# Antibody substitutions against an inhibitor I9 domain

The binder covers a surface of strands, loops and parts of helices on an inhibitor I9 domain-containing protein from Dinoroseobacter, where charged side chains lie among aromatic and aliphatic ones.

Target sequence: MDTTLKVHIGLKPQAAQTLKALPSEARDAWVEKHIHAHPVTFETFETYGFLSCTLDRADMLSTVKAAPEVDWVEIDRKMSAI

Starting antibody Fv: VH: QVQLVQSGAEVKKPGASVKVSCKASGYTFTPPYMNWVRQAPGQGLEWMGNIYYLEGDTNYNEKFKNRVTMTRDTSTSTVYMELSSLRSEDTAVYYCARPAYIDGDYWGQGTLVTVSS VL: DIVMTQSPDSLAVSLGERATINCKSSQSIYYPSLGQNMLTWYQQKPGQPPKLLIYWASTRASGVPDRFSGSGSGTDFTLTISSLQAEDVAVYYCQNEGKLPFTFGGGTKVEIK

Structure prediction before any mutation:
Amino acid sequence: MDTTLKVHIGLKPQAAQTLKALPSEARDAWVEKHIHAHPVTFETFETYGFLSCTLDRADMLSTVKAAPEVDWVEIDRKMSAI
Amino acid sequence: QVQLVQSGAEVKKPGASVKVSCKASGYTFTPPYMNWVRQAPGQGLEWMGNIYYLEGDTNYNEKFKNRVTMTRDTSTSTVYMELSSLRSEDTAVYYCARPAYIDGDYWGQGTLVTVSS
Amino acid sequence: DIVMTQSPDSLAVSLGERATINCKSSQSIYYPSLGQNMLTWYQQKPGQPPKLLIYWASTRASGVPDRFSGSGSGTDFTLTISSLQAEDVAVYYCQNEGKLPFTFGGGTKVEIK
Repeated sequence: MDTTLKVHIGLKPQAAQTLKALPSEARDAWVEKHIHAHPVTFETFETYGFLSCTLDRADMLSTVKAAPEVDWVEIDRKMSAI
Repeated sequence: QVQLVQSGAEVKKPGASVKVSCKASGYTFTPPYMNWVRQAPGQGLEWMGNIYYLEGDTNYNEKFKNRVTMTRDTSTSTVYMELSSLRSEDTAVYYCARPAYIDGDYWGQGTLVTVSS
Repeated sequence: DIVMTQSPDSLAVSLGERATINCKSSQSIYYPSLGQNMLTWYQQKPGQPPKLLIYWASTRASGVPDRFSGSGSGTDFTLTISSLQAEDVAVYYCQNEGKLPFTFGGGTKVEIK
């Protein structure tokens, strides 16, 4: 019930370019506003091009998937609470 | 839209090894987990194992544990499945597949491996 | 290992009638941190990869017609096709995605009677 869900989120190319161009301190707010997810790190974005985030609840998955900036969402079962 | 593209069909003799590749095509794609599933002609689906792409950790079906190796190349968004000591019963279509969660399924097109004398 | 048992092995159903496929796991496949039973249903037609129908036991995948529904919990699960159509002729598989190894059921071939 209190368990956060760890996800990886692929962005559409234009959204990825927009995020990459933002100053580091503005990235968290952009992701929360447009993607509806809480960034854990931007290392995966810098290295592999996808976001690593948490969701407060599993039912947020449909909201994230529906965001126009989002290409794909995947649950990270290894790092999600067991 | 991300797609999984597998290497081409292979013909092998008993005792050989085969290495099948599965490359993500699309923007910036690196799945956390990739499953490998096989299907012998006229038979059902058989889960072989998976790999956690980011760290390379694997989980193998015990049936294949001593003959299967799954690896990944993070620079090319590619995962590999190698099956050694091939037998005729290893003749099958081999699939890579992402977990079935939110974005629907992502299955590769399949790779036919034929093991015959 | 978790054994996934599908029944029946084959099923003939008249066009427009209900098809019911059962899948039983030898252990619970409930994943507490997601609050979901990790039971997945696939449809497979000859020469094609499997296609996702249902995940988390009862959640219909995007683009899957409303006539497909999944139900069940614990160890007993059901796929229902409420009004069989010609394009539904296929083999259907359940899969455990809750506990390693992620085994499949043996499949159920659905045909038109």

All structures and binding effects here come from a prediction model, not from experiments. Binder residues are marked heavy or light, and unmarked residues belong to the target. Numbering runs sequentially along each chain.

## Heavy T30Q, P32L and Y52F

Problem. Heavy T30 grazes F50 and W72, heavy P32 rests on H8 and E74, and heavy Y52 hydrogen-bonds to D76 and touches K78. What does replacing all three do?

Solution. The prediction is about level, so the starting design stays. Heavy Q30 meets W72, heavy L32 only brushes E74, and heavy F52 has no stable contact in a shifted pose. Gains may offset losses.

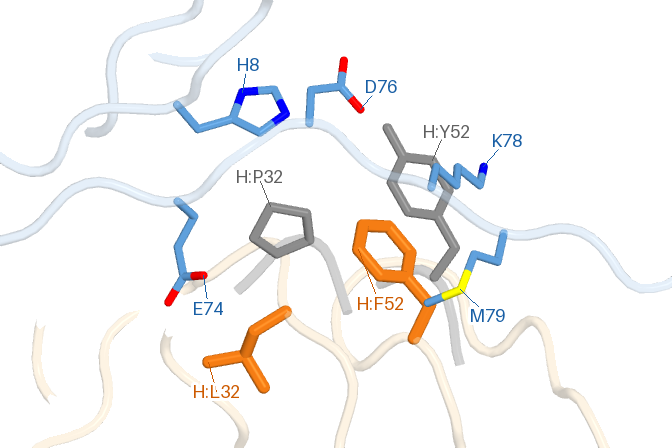
Heavy P32L and Y52F near H8, E74, D76 and K78, with old side chains gray, new ones orange and target residues blue. Here and below, any dashes link polar atoms that lie close in one sampled model; the text counts only contacts that most of the models share.

## Heavy T30L and E55D, light Y31W

Problem. Heavy T30 skims F50 and W72, heavy E55 forms a salt bridge with K78, and light Y31 lies against R77. How does this variant fare?

Solution. It comes out ahead in the prediction and becomes the best design so far. Heavy D55 keeps the bridge, light W31 stays on R77, and heavy L30 has no steady partner. A broader ring may suit arginine's flat charged group, but the contacts do not single out a cause.

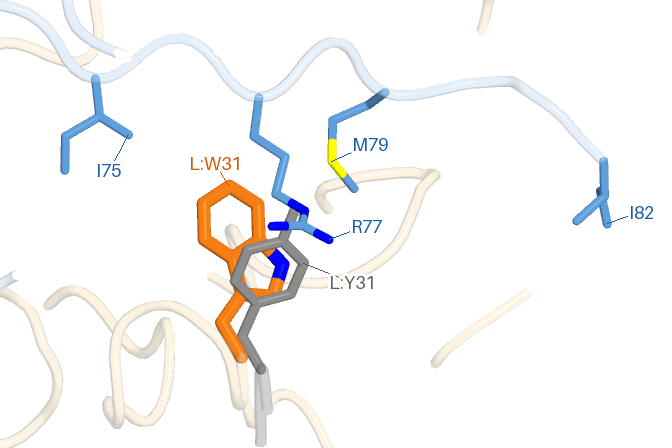
Light Y31W beside I75, R77, M79 and I82.

## Heavy D57Y, light S33Y and G35T

Problem. Heavy D57 pairs with K78, light S33 brushes T3 and A58, and light G35 has no regular contact. Does added bulk help?

Solution. The variant is far less likely to bind, by the model, which cannot place it reliably. Lost charge pairing or a crowded light-chain loop could be responsible.

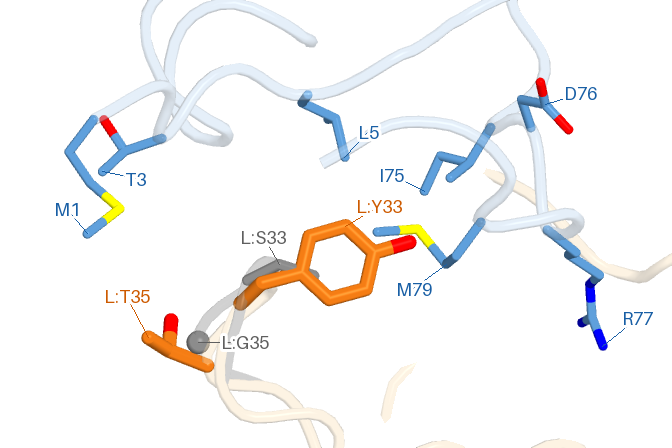
Light S33Y and G35T near M1, T3, L5 and I75.

## Light Y30L and S33A

Problem. Light Y30 has no steady partner, and light S33 only skims T3 and A58. Does making both aliphatic matter?

Solution. The modelled interaction is essentially unchanged, and neither substitution is kept. Light A33 meets I82, while light L30 remains unengaged. Both original side chains probably contribute little here.

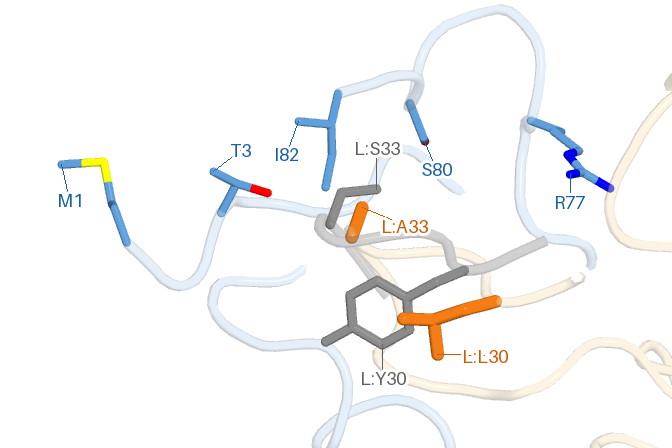
Light S33A and Y30L near M1, T3, R77 and I82.

## Heavy L54Q and R98Y

Problem. Heavy L54 sits against Y48 and F50, while heavy R98 makes a salt bridge with E74. What do glutamine and tyrosine bring?

Solution. The modelled interaction gets weaker. Heavy Q54 touches T44 and Y48, with a backbone hydrogen bond to the latter, but leaves F50. Heavy Y98 touches E74 without balancing its charge. The new contacts seem a poor exchange for nonpolar packing and an ion pair.

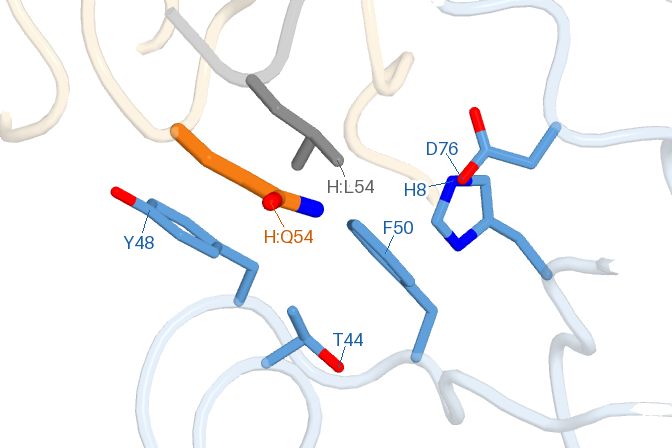
Heavy L54Q near T44, Y48 and F50.

## Heavy D55Y and D57E

Problem. Heavy D55 and heavy D57 both form salt bridges with K78. What if one turns aromatic and the other lengthens?

Solution. The pair is disfavored by the calculation. Heavy E57 retains its bridge, but heavy Y55 scarcely reaches K78. This lysine likely prefers two acidic partners.

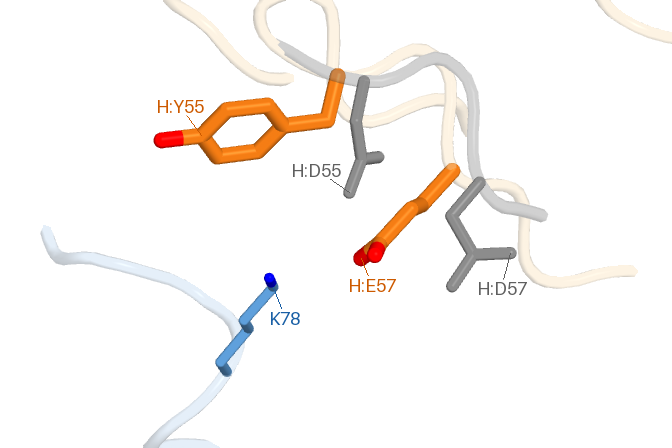
Heavy D57E and D55Y beside K78.

## Heavy Y33I, D55L and P99A

Problem. Heavy Y33 lies on K78 and hydrogen-bonds to the M79 backbone, heavy D55 pairs with K78, and heavy P99 grazes E74. Can simple nonpolar side chains serve instead?

Solution. The variant comes out far behind in the prediction, with no dependable bound structure. Taking both a ring and a countercharge away from K78 is a plausible cause.

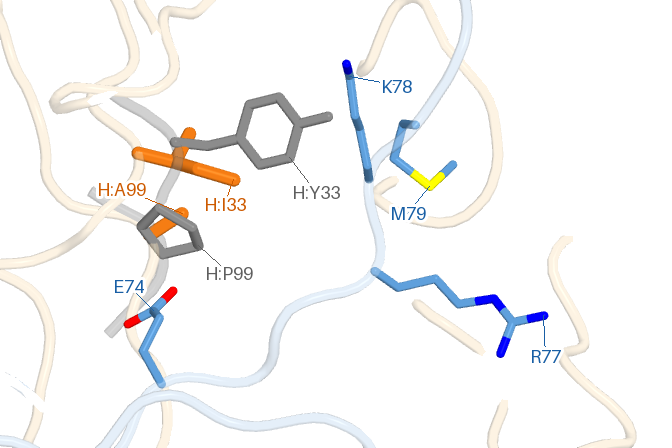
Heavy Y33I and P99A, overlaid on the earlier design's pose, near E74, R77, K78 and M79.

## Heavy L54T, light L34V

Problem. Heavy L54 covers Y48 and F50, and light L34 contacts L5 and I75. What follows from shortening both?

Solution. The change is computed to be unfavorable. Heavy T54 keeps only Y48, while light V34 loses I75 and just brushes L5 and A58. Leucine's reach probably matters at one or both patches.

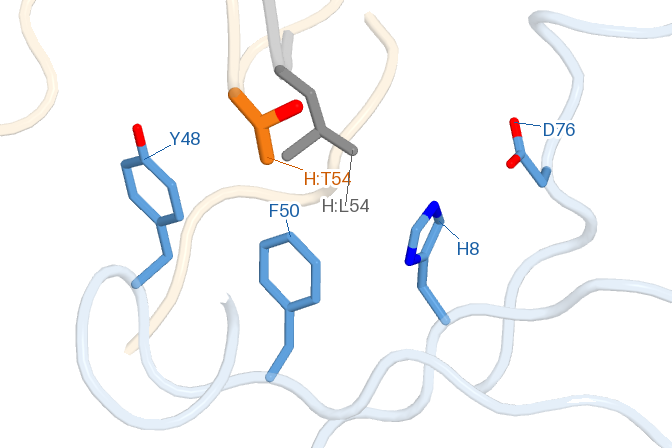
Heavy L54T near Y48 and F50.

## Heavy F29L, N59E and I102Y

Problem. Heavy F29 rests on F50 and W72, heavy N59 skims M79, and heavy I102 fits against L61, K65 and V73. How do the replacements compare?

Solution. This variant is less likely to bind, by the model. Heavy L29 moves to Y48 and G49, and heavy E59 finds no stable partner. Heavy Y102 hydrogen-bonds to the S62 backbone but loses V73. The lost nonpolar contacts may outweigh that bond.

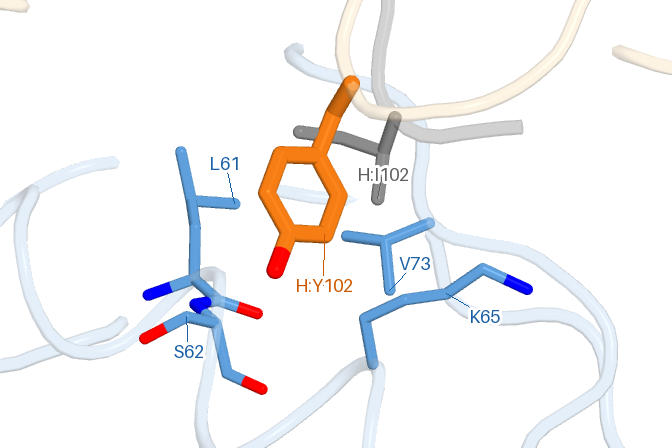
Heavy I102Y near L61, S62, K65 and V73.

## Heavy Y52N and Y53E

Problem. Heavy Y52 contacts D76 and K78, whereas heavy Y53 has no consistent target contact. Can smaller polar residues replace these rings?

Solution. The calculation strongly disfavors the variant and yields no trustworthy pose. The rings may support the loop's shape, or the added acid may repel D76.

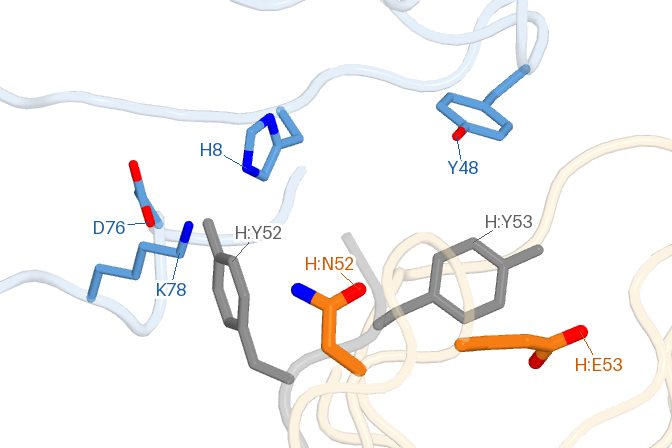
Heavy Y52N and Y53E near H8, Y48, D76 and K78.

## Heavy Y52S and N59Y

Problem. Heavy Y52 lies against D76 and K78, and heavy N59 grazes M79. What if the first position loses a tyrosine and the second gains one?

Solution. The modelled interaction gets much weaker, and the binder's placement is uncertain. Since phenylalanine was tolerated at heavy 52, losing the ring is a suspect, though heavy N59Y may contribute.

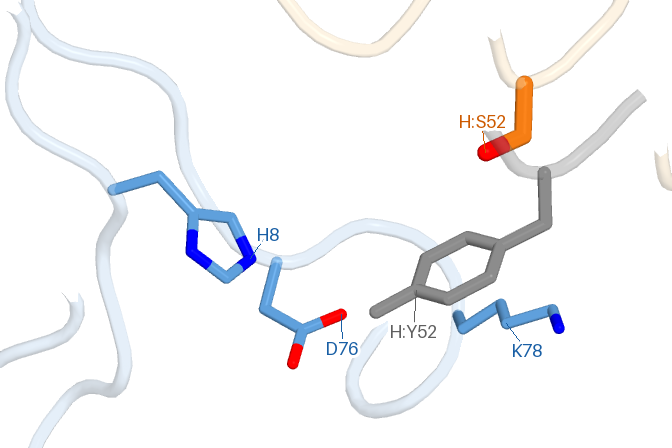
Heavy Y52S near H8, D76 and K78.

## Heavy Y101N, light P32F

Problem. In the best design so far, heavy Y101 has no steady contact and light P32 just reaches M1. What do asparagine and phenylalanine do?

Solution. The variant is favored by the calculation, and both substitutions carry forward. Heavy N101 hydrogen-bonds to E74, and light F32 settles against M1. Light W31 also gains I82 and a hydrogen bond to the A81 backbone. Engaging underused positions probably helps, although their shares cannot be separated.

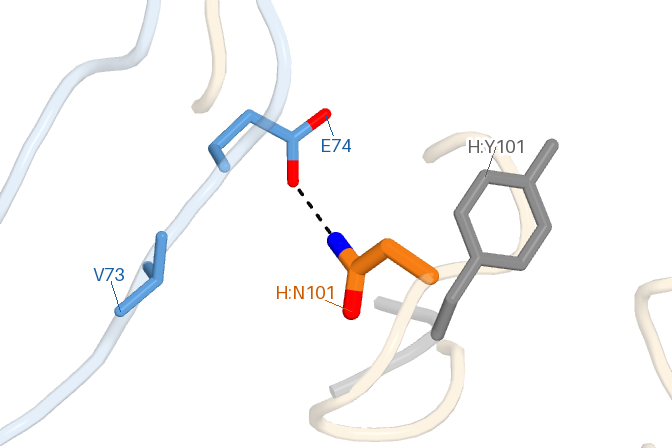
Heavy Y101N beside V73 and E74.

## Heavy Y52W and L54I

Problem. Heavy Y52 hydrogen-bonds to D76 and touches K78, while heavy L54 contacts Y48 and F50. How do a larger ring and a leucine isomer fare?

Solution. They come out behind in the prediction. Heavy W52 trades D76 for H8, while heavy I54 keeps both aromatic partners. Light W31 and light S33 lose hydrogen bonds to the A81 backbone, suggesting that the cost spreads across the interface.

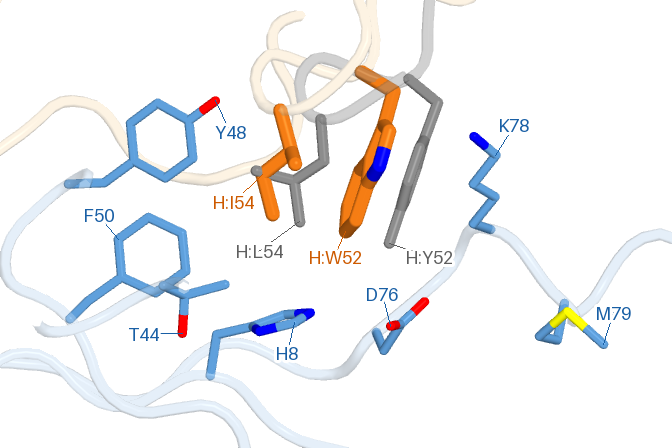
Heavy Y52W and L54I near H8, Y48, F50, D76 and K78.

## Heavy Y52H and D55Q, light W31F

Problem. Heavy Y52 contacts D76 and K78, heavy D55 pairs with K78, and light W31 touches I75, R77, A81 and I82. What results from changing them together?

Solution. The combination is computed to be highly unfavorable. Heavy H52 and heavy Q55 leave K78 for the patch around F50. Light F31 touches I75 and M79 but loses R77, and it lacks tryptophan's hydrogen-bond donor. A loosened hold on the R77–K78 loop is the likely reason.

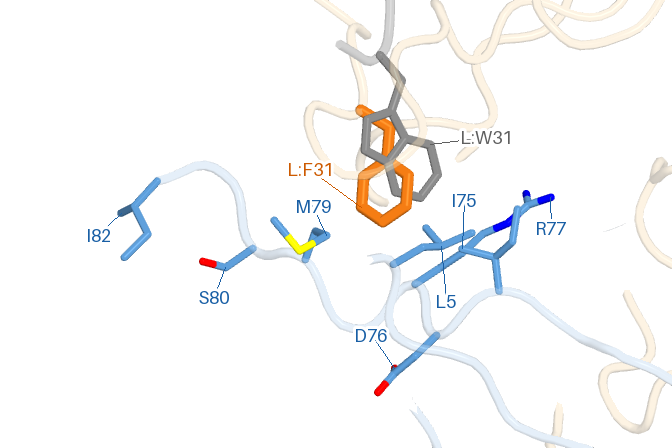
Light W31F near I75, R77, M79 and I82.

## Heavy Y27F and D103N

Problem. Heavy Y27 brushes D71. Heavy D103 forms a salt bridge with K65, touches W72 and hydrogen-bonds to the V73 backbone. Does removing a hydroxyl and a charge matter?

Solution. The prediction hardly moves, and the variant is set aside. Heavy F27 grazes W72. Heavy N103 loses K65 but keeps W72 and V73 and hydrogen-bonds to E74, which may compensate.

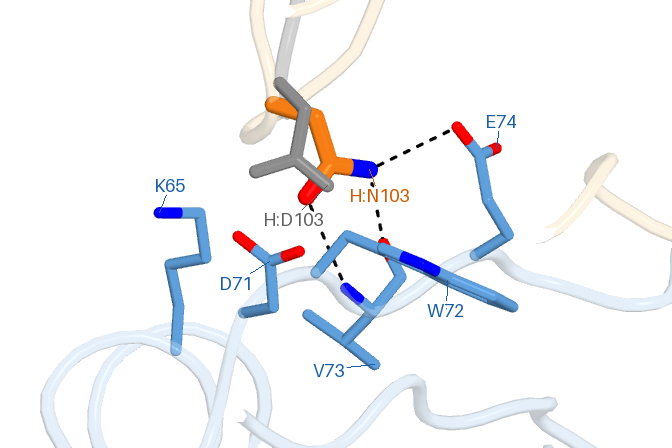
Heavy D103N near K65, W72, V73 and E74.

## Heavy P32A and D57E

Problem. Heavy P32 rests on H8 and E74, and heavy D57 pairs with K78. What comes of removing the proline and lengthening the acid?

Solution. The modelled interaction gets stronger, and both substitutions are kept. Heavy A32 retains E74 and heavy E57 retains the bridge. Heavy P31 now lies against H8, F50 and W72, although heavy Y52 loses D76. Alanine may let the loop settle differently, but neither substitution is tested alone.

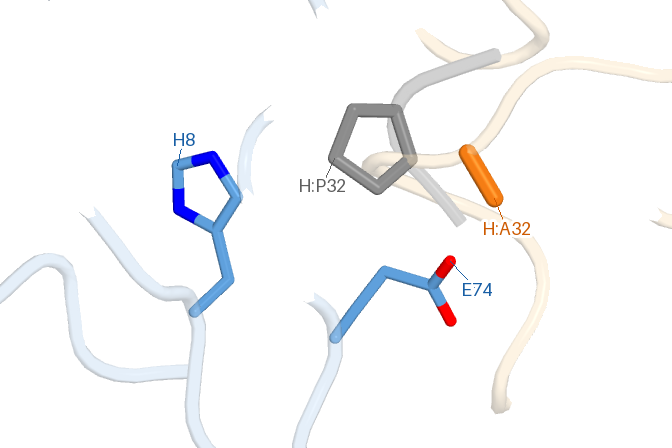
Heavy P32A beside H8 and E74.

## What this target wants

The best design overall carries heavy T30L, P32A, E55D, D57E and Y101N with light Y31W and P32F. It comes out far ahead of the start in the prediction, with a confidently modelled interface.

Final sequence: VH: QVQLVQSGAEVKKPGASVKVSCKASGYTFLPAYMNWVRQAPGQGLEWMGNIYYLDGETNYNEKFKNRVTMTRDTSTSTVYMELSSLRSEDTAVYYCARPANIDGDYWGQGTLVTVSS VL: DIVMTQSPDSLAVSLGERATINCKSSQSIYWFSLGQNMLTWYQQKPGQPPKLLIYWASTRASGVPDRFSGSGSGTDFTLTISSLQAEDVAVYYCQNEGKLPFTFGGGTKVEIK

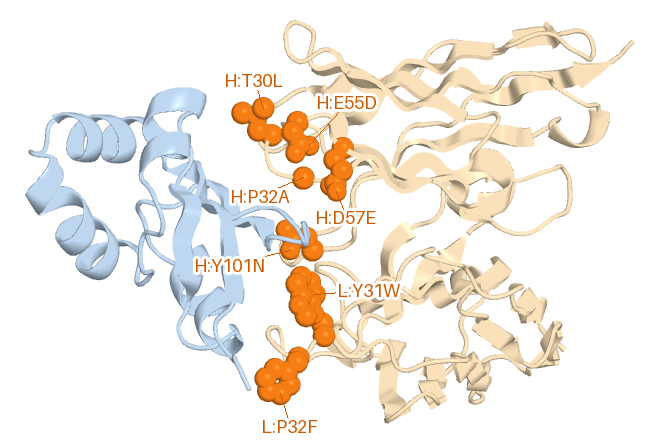
The final complex, with the target pale blue, the binder pale orange and side chains that differ from the start as orange spheres.

The predictions favor surrounding K78 with acids at heavy 55 and 57 and tyrosines at heavy 33 and 52, while light W31 covers I75 and R77. Nonpolar side chains suit the flanking patches: heavy L30 and L54 on the target's Y48 and F50, heavy P31 on W72, light L34 on L5 and I75, and light F32 on M1. Heavy R98 pairs with E74, heavy N101 hydrogen-bonds to the V73 backbone in the final model, and heavy I102 and heavy D103 meet K65, though the charge at heavy 103 appears dispensable.

The calculations argue against removing either acid near K78, putting small polar residues at heavy 52, or shortening the leucines at heavy 54 and light 34 together. Because every variant combines substitutions, these preferences for individual positions remain inferences.